# Fitting a nanobody to a plasmid maintenance system killer protein

How does a protein grip a surface where oily side chains sit among charged ones? Covering nonpolar groups is usually favorable, but covering a charge strips away its water, a cost that a suitable partner must repay. This site on the plasmid maintenance system killer protein from Lactobacillales poses that problem, with aromatic and acidic residues on its strands, and valine and lysine on a helix.

The target sequence is: MEYFGETVKLTKVLNDARLRVKKFGSDHSKRIGQRLSEFESASTLDDISRLPPARLHPLHGNYDNHFAVDVGPNWRMIIEGYDRFDELTTKPADAVTIVIVKIEDYH

The binder, a nanobody (VHH), starts as: QLQLVESGGGLVQAGGSMRLSCAASGFIADYAMGWHRQAPGKQRELVAKILNRIPRYDDSVKGRFTISRDNTKNTVYLQMNSLKVEDTAVYYCAAESLRVDDDSEYWGQGTQVTVSS

A model of the two together, with the target as the first chain:
Amino acid sequence: MEYFGETVKLTKVLNDARLRVKKFGSDHSKRIGQRLSEFESASTLDDISRLPPARLHPLHGNYDNHFAVDVGPNWRMIIEGYDRFDELTTKPADAVTIVIVKIEDYH
Amino acid sequence: QLQLVESGGGLVQAGGSMRLSCAASGFIADYAMGWHRQAPGKQRELVAKILNRIPRYDDSVKGRFTISRDNTKNTVYLQMNSLKVEDTAVYYCAAESLRVDDDSEYWGQGTQVTVSS
Repeated sequence: MEYFGETVKLTKVLNDARLRVKKFGSDHSKRIGQRLSEFESASTLDDISRLPPARLHPLHGNYDNHFAVDVGPNWRMIIEGYDRFDELTTKPADAVTIVIVKIEDYH
Repeated sequence: QLQLVESGGGLVQAGGSMRLSCAASGFIADYAMGWHRQAPGKQRELVAKILNRIPRYDDSVKGRFTISRDNTKNTVYLQMNSLKVEDTAVYYCAAESLRVDDDSEYWGQGTQVTVSS
């Protein structure tokens, strides 16, 4: 799958391990890198594991129509999936492009 | 060095439509493209952006404006529908490099959009 950040700054951070380490530290940077490699290798979001370590799951409330994956204890990557027509989808099997909205400590 | 030239601005009545174009002097595929606007006495504000294929809009224009890009023509468009007097501003095309080793940002000279009641 293709992926990019919601902003230019986040996209650059995602594409450069040195910037990831500077922003998130070495442990989180390594786990973020693993998730990004999994996205790159996957054909759709449905190929991403619902089990640890990735633990893909839908979000609700303020992040309705979003998913998360884990990038460490108490840390997550919040994403949107887009279909082959570049339209937002909540069906993982239809999602072929990933927009990373935020990486956060959620505790 | 990327040069950006806006066109398509002018005078339009409220409720009308207008399409802005931004012609780039080079390949735009590695750039996030956007439209900003500045009304008299106000700060420049983001109207719409498109990093790759997925657009984002300011809430004030969502549902009325559509950004698009044609990388083969190195051109970015802003389709503006249901125009309001408060949309009156100078509209600027902007490009920001997506390359990690490049912090370049380029701006057009702007095109005036005036919406009359």

All structures and binding effects here are inferred by computation, not observed in experiments. Residues are numbered sequentially along each chain, not by an antibody scheme. In each trial, a script makes a substitution in the parent sequence, meaning the best design so far. CDR1, CDR2 and CDR3 are the binder's recognition loops.

1. The binder's Ile54, in CDR2, rests against the target's Phe4, Tyr82 and Asp86. What does I54R do to predicted affinity? It lowers it sharply. The model cannot place the variant with confidence, so its contacts are unknown. A long, charged side chain may be a poor fit beside the aromatic rings, even with an aspartate nearby.

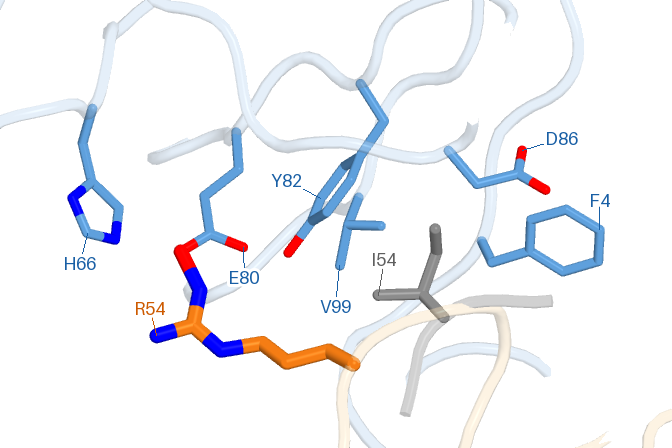
I54R, with the old side chain in gray, the new one in orange, and target residues including Phe4, Tyr82 and Asp86 in blue. The close-ups each come from a single predicted structure, whose polar contacts are dashed; the text goes by what most predictions agree on, which may be fewer bonds.

2. Suppose E105L replaces a CDR3 glutamate that has no steady contact with the target. What happens to binding? It is predicted to improve, and this variant becomes the parent sequence. Leu105 makes no steady contact either, and the binder's Val100 loses touch with target Asn15. The contacts do not explain the gain.

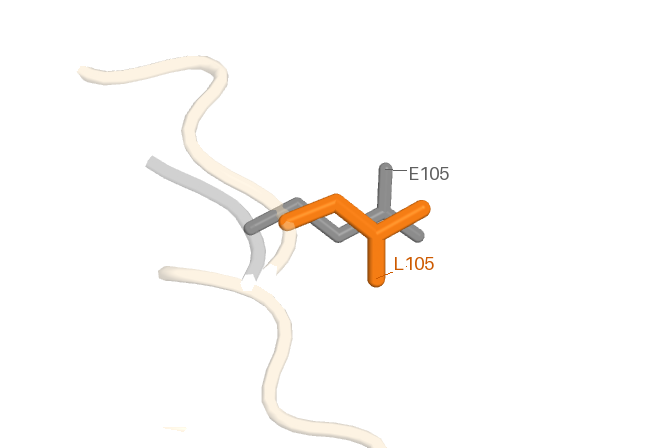
E105L, with no target residue close enough to draw.

3. The binder's Arg56 forms salt bridges with target Glu6 and Glu80, and a hydrogen bond with Tyr82. Does R56N make the binder stickier? No, less sticky in the model. Asn56 only grazes Glu6, probably because a short, neutral amide has neither the reach nor the charge to engage this acidic patch.

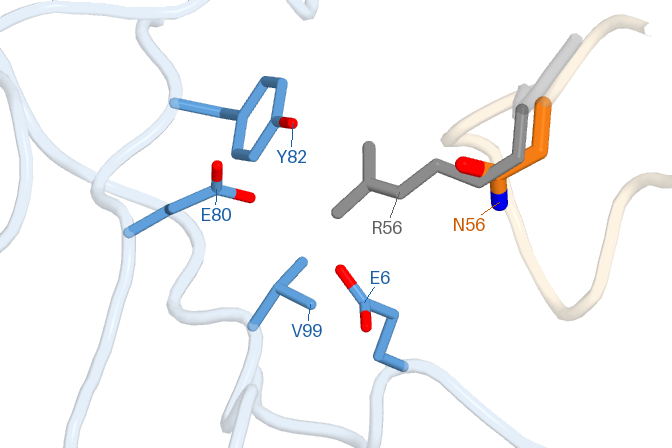
R56N beside target Glu6, Glu80, Tyr82 and Val99.

4. The binder's Asn52 lies against target Phe4 and hydrogen-bonds to Glu2. What does N52K do to computed affinity? It raises it, so the substitution joins the parent sequence. Lys52 keeps the Phe4 contact but gives up the hydrogen bond. Its positive charge may suit the acidic surroundings, although no salt bridge appears.

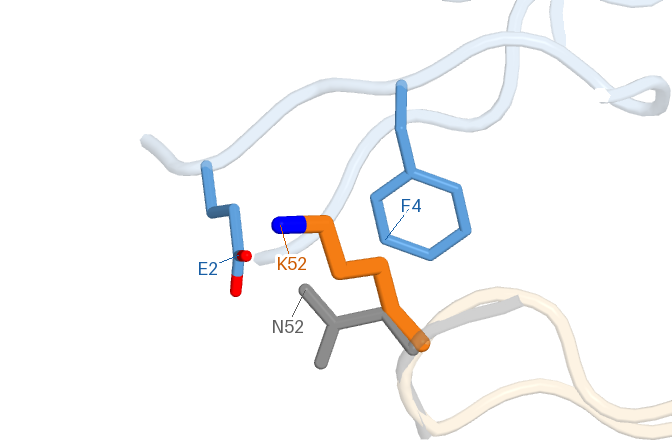
N52K beside target Glu2 and Phe4.

5. In CDR3, Leu98 sits against Val8 and Thr11 on the target's helix. What happens if L98E is introduced? Predicted binding weakens greatly. Glu98 merely brushes target Val8 and Lys12. The binder's Arg99 gains a backbone hydrogen bond to Lys12, but its Leu51 loses contact with target Thr7, and its Asp101 loses a salt bridge to target Arg18. A carboxylate is probably poor cover for this largely nonpolar spot.

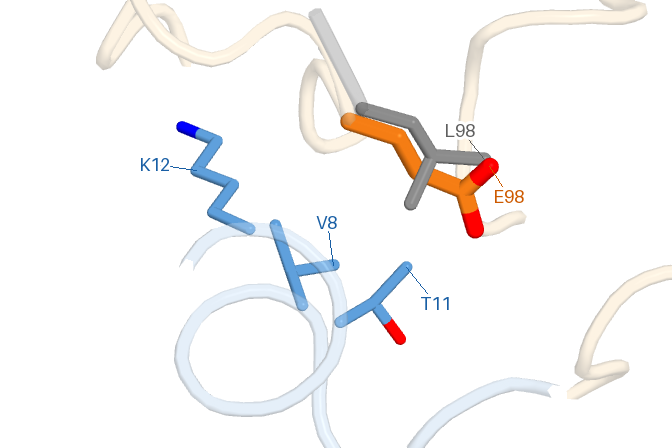
L98E beside target Val8, Thr11 and Lys12.

6. The binder's Arg99 has only a glancing contact with target Lys12. Does R99K make the binder stickier? No, it is predicted to be about equally sticky, and the parent sequence keeps arginine. Lys99 is just as peripheral, and the charge is unchanged, which likely explains the result.

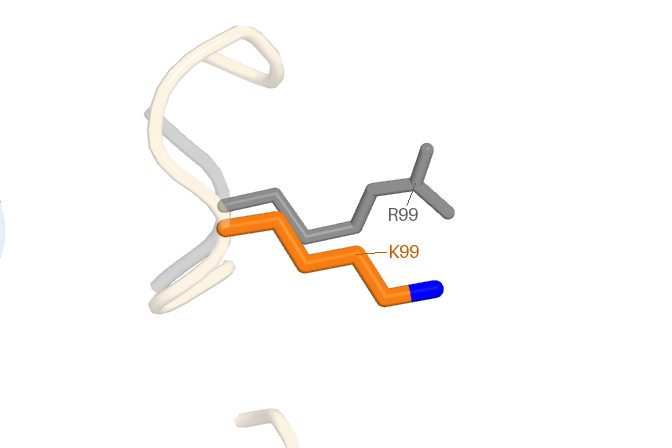
R99K, with no target residue near enough to show.

7. The binder's Val100 leans on target Asp16. What does V100D do to modelled affinity? It lowers it. Asp100 still touches Asp16, putting negative charges close together, and the salt bridge from binder Asp101 to target Arg18 disappears. Repulsion is a likely cause.

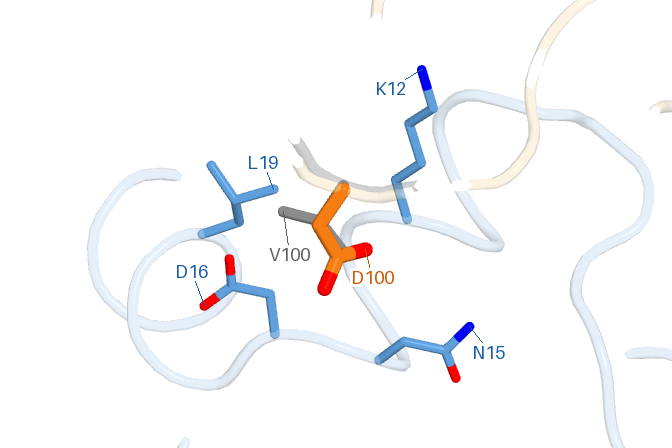
V100D beside target Lys12, Asn15, Asp16 and Leu19.

8. Suppose K52W replaces the binder lysine that lies against target Phe4. How does binding respond? It is expected to weaken. Trp52 also contacts Phe4, but the binder's Ile54 loses its hold on that ring, and binder Asp101 no longer pairs with target Arg18. The bulky indole may disturb its neighbors, and it also removes a potentially useful positive charge.

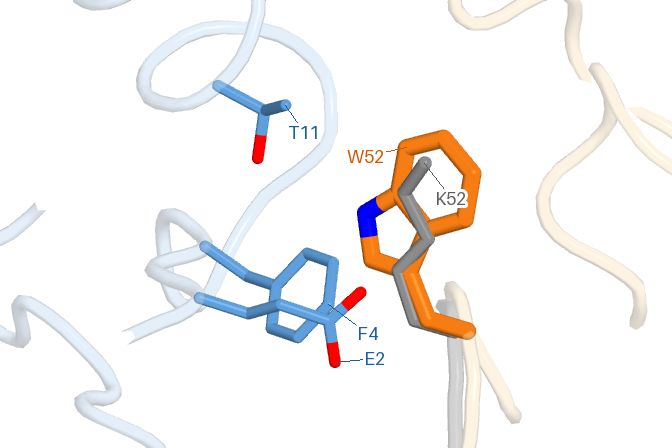
K52W beside target Glu2, Phe4 and Thr11.

9. Does L98Q, which replaces the leucine covering target Val8 and Thr11, make the binder stickier? No, the prediction is less sticky. Gln98 only skims target Val8 and Lys12, and binder Asp101 again loses its bridge to target Arg18. Neutral glutamine costs less than glutamate, suggesting that losing the nonpolar fit hurts and that a negative charge adds to the damage.

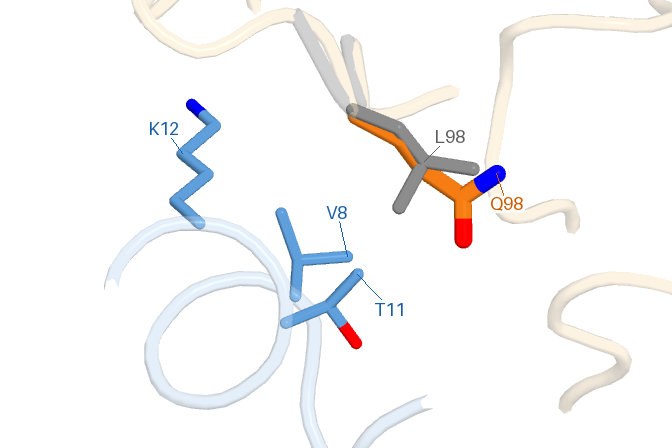
L98Q beside target Val8, Thr11 and Lys12.

10. In CDR1, Ala32 scarcely reaches target Val8. What does A32E do to predicted affinity? It raises it, and the substitution is carried into the parent sequence. Glu32 now settles against Val8. No salt bridge appears, so the benefit may come from the longer side chain's methylene groups filling space that alanine leaves open.

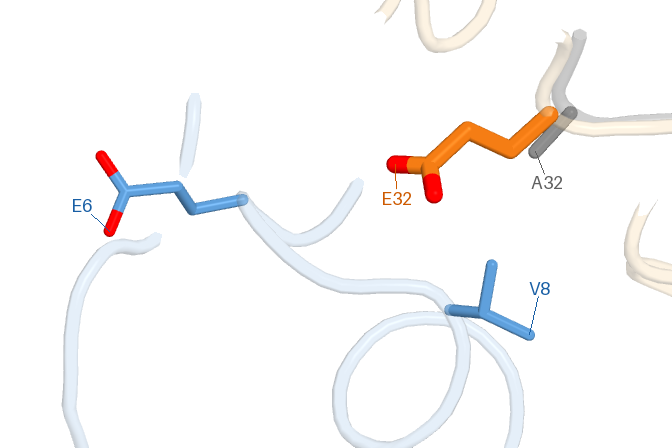
A32E beside target Glu6 and Val8.

11. The binder's Lys52 still rests on target Phe4. Suppose K52N restores the starting residue: what happens to binding? It weakens in the model. Asn52 touches Phe4 and regains its hydrogen bond to target Glu2. This agrees with trial 4 and suggests that lysine's charge or longer chain is worth more here than that bond.

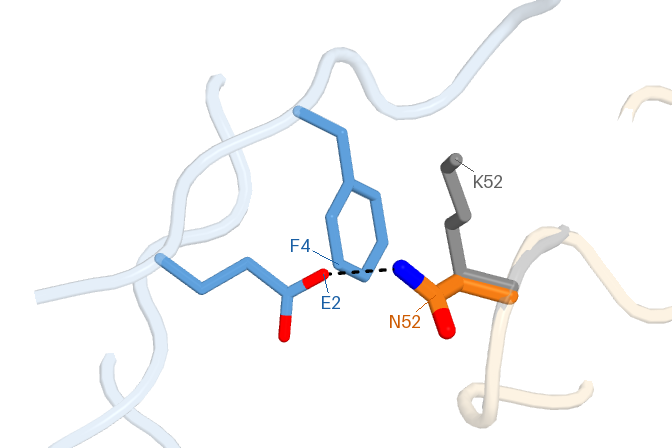
K52N beside target Glu2 and Phe4.

12. Does R99S, which replaces the arginine that brushes target Lys12, make the binder stickier? No, computed binding is about the same, and the parent sequence stands. Ser99 has a similarly faint contact. With arginine, lysine and serine faring alike, this side chain probably contributes little.

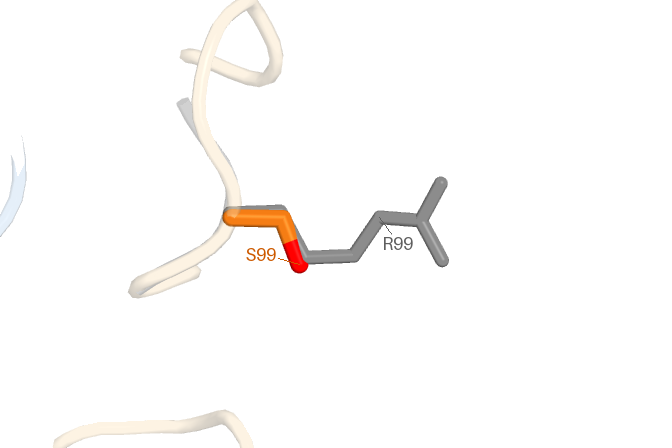
R99S, with no target residue within drawing distance.

13. In CDR2, Leu51 nestles among target Phe4, Thr7 and Val8. What does L51F do to modelled affinity? It lowers it a great deal. Phe51 keeps those contacts and adds target Thr11, but the binder's Val100 loses contact with target Lys12 and Asp16. The larger, rigid ring may act as a wedge, gaining contact locally while spoiling the fit of CDR3.

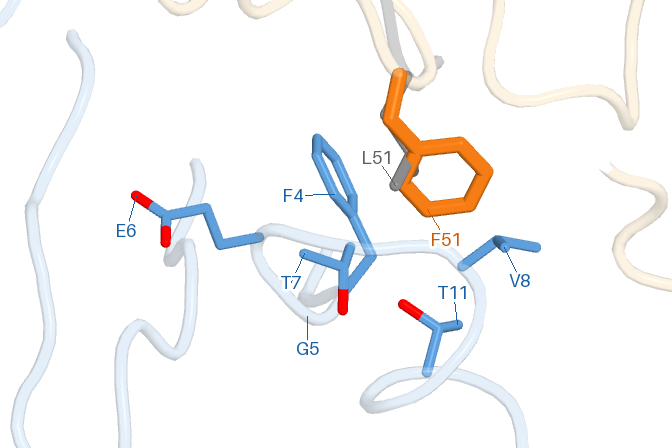
L51F among target residues including Phe4, Thr7, Val8 and Thr11.

14. The binder's Val100 lies against target Lys12 and Asp16 in the current parent sequence. Suppose V100W is introduced: what becomes of binding? It is predicted to weaken. Trp100 touches target Asp16 and Arg18 but no longer rests on Lys12. The indole may be too large to sit where valine does.

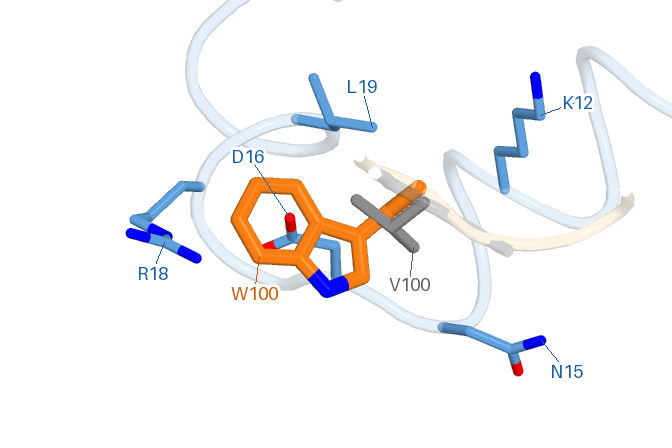
V100W among target residues including Lys12, Asp16 and Arg18.

15. In CDR3, Asp103 forms a salt bridge with target Lys12. Does D103E make the binder stickier? No, about equally sticky by prediction, so aspartate stays. Glu103 keeps the negative charge but hardly meets Lys12, a sign that the bridge may be dispensable.

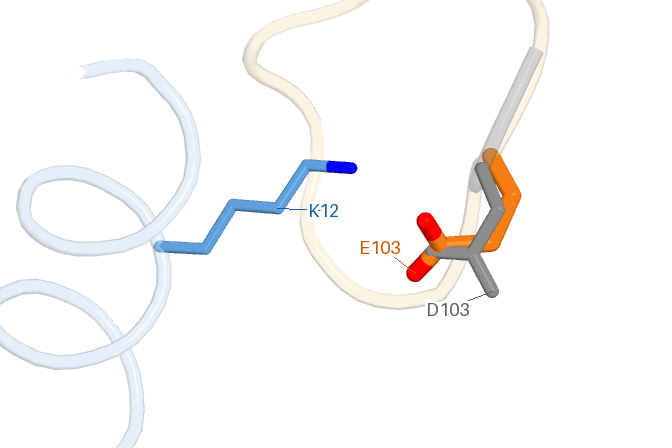
D103E beside target Lys12.

16. What does D103P do to computed affinity, given that it removes the charge that pairs with target Lys12? Nothing meaningful, and the parent sequence is unchanged. Pro103 makes only marginal contact with the lysine. The loop seems to tolerate both a neutral residue and a more constrained backbone here.

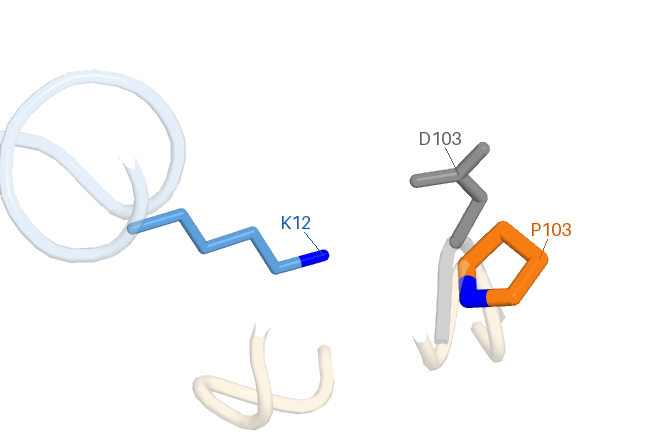
D103P beside target Lys12.

17. Suppose D103Y swaps that same partner of target Lys12 for a large aromatic residue. What happens to binding? The model shows little change, and the substitution is not kept. Tyr103 only grazes Lys12. A plausible reading of all the variants here is that the salt bridge gains little over letting both charges interact with water.

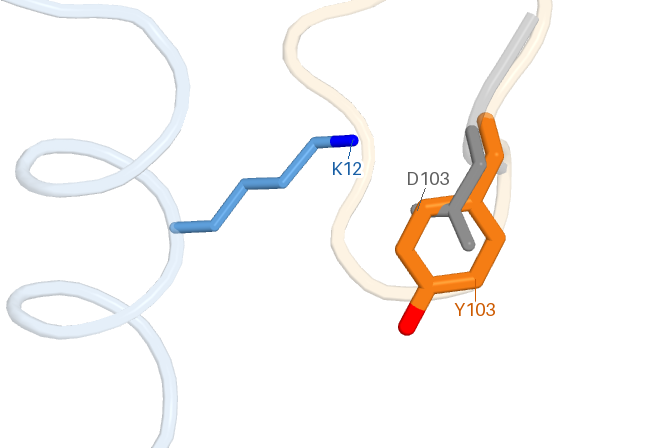
D103Y beside target Lys12.

18. Does V100I, which slightly enlarges the valine touching target Lys12 and Asp16, make the binder stickier? No, predicted binding holds steady, and valine remains. Ile100 keeps those contacts and also reaches target Asn15. Set against aspartate and tryptophan, this suggests a preference for a modestly sized nonpolar side chain.

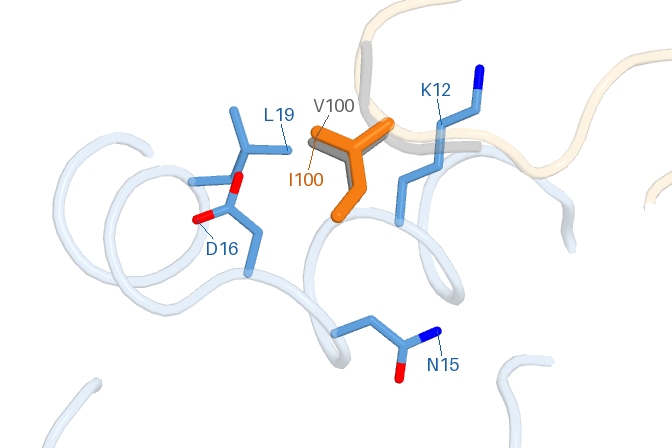
V100I beside target Lys12, Asn15, Asp16 and Leu19.

19. In CDR2, Arg53 forms salt bridges with target Glu2 and Asp86, and a hydrogen bond with Thr97. What does R53M do to predicted affinity? It lowers it. Met53 retains only a light touch on Asp86. Methionine is long and flexible, but it lacks the charge and hydrogen-bond donors that probably make arginine useful here.

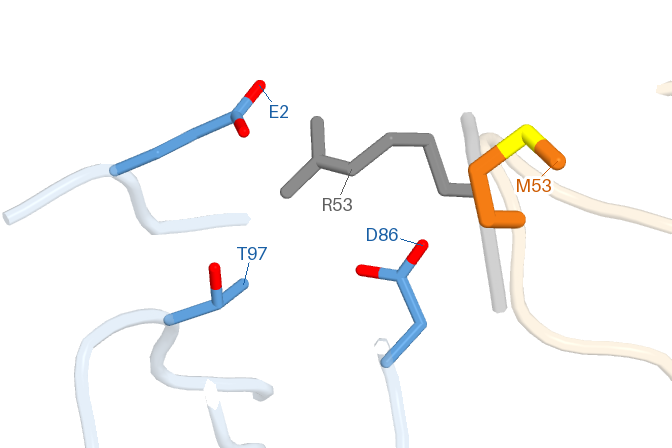
R53M beside target Glu2, Asp86 and Thr97.

The best design overall carries A32E, N52K and E105L. It is predicted to bind far better than the starting nanobody, and its interface is modelled with confidence.

Its sequence is: QLQLVESGGGLVQAGGSMRLSCAASGFIADYEMGWHRQAPGKQRELVAKILKRIPRYDDSVKGRFTISRDNTKNTVYLQMNSLKVEDTAVYYCAAESLRVDDDSLYWGQGTQVTVSS

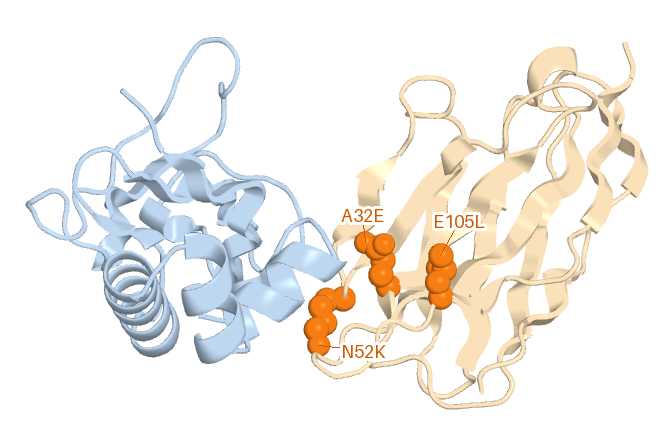
The whole final complex, with the target in pale blue, the binder in pale orange, and the side chains changed by A32E, N52K and E105L as orange spheres.

What does this target want from a binder? The predictions favor well-fitted aliphatic side chains on its nonpolar surface: the binder's Leu51 against target Phe4, Thr7 and Val8, its Ile54 against target Phe4 and Tyr82, and its Leu98 against target Val8 and Thr11. They also favor long, positive side chains facing the acids, with binder Arg53 meeting target Glu2 and Asp86, and binder Arg56 meeting target Glu6 and Glu80.

Elsewhere on the binder, the predictions prefer lysine to asparagine or tryptophan at position 52, glutamate to alanine at 32, and valine or isoleucine at 100. Leucine is favored at 105 for reasons the contacts do not reveal, while positions 99 and 103 tolerate every replacement tried.

They argue against putting charge at 54, making 98 polar, placing an acid at 100 beside target Asp16, or giving up the arginines at 53 and 56. Large aromatic rings at 51, 52 and 100 are also disfavored, even where they reach new parts of the target.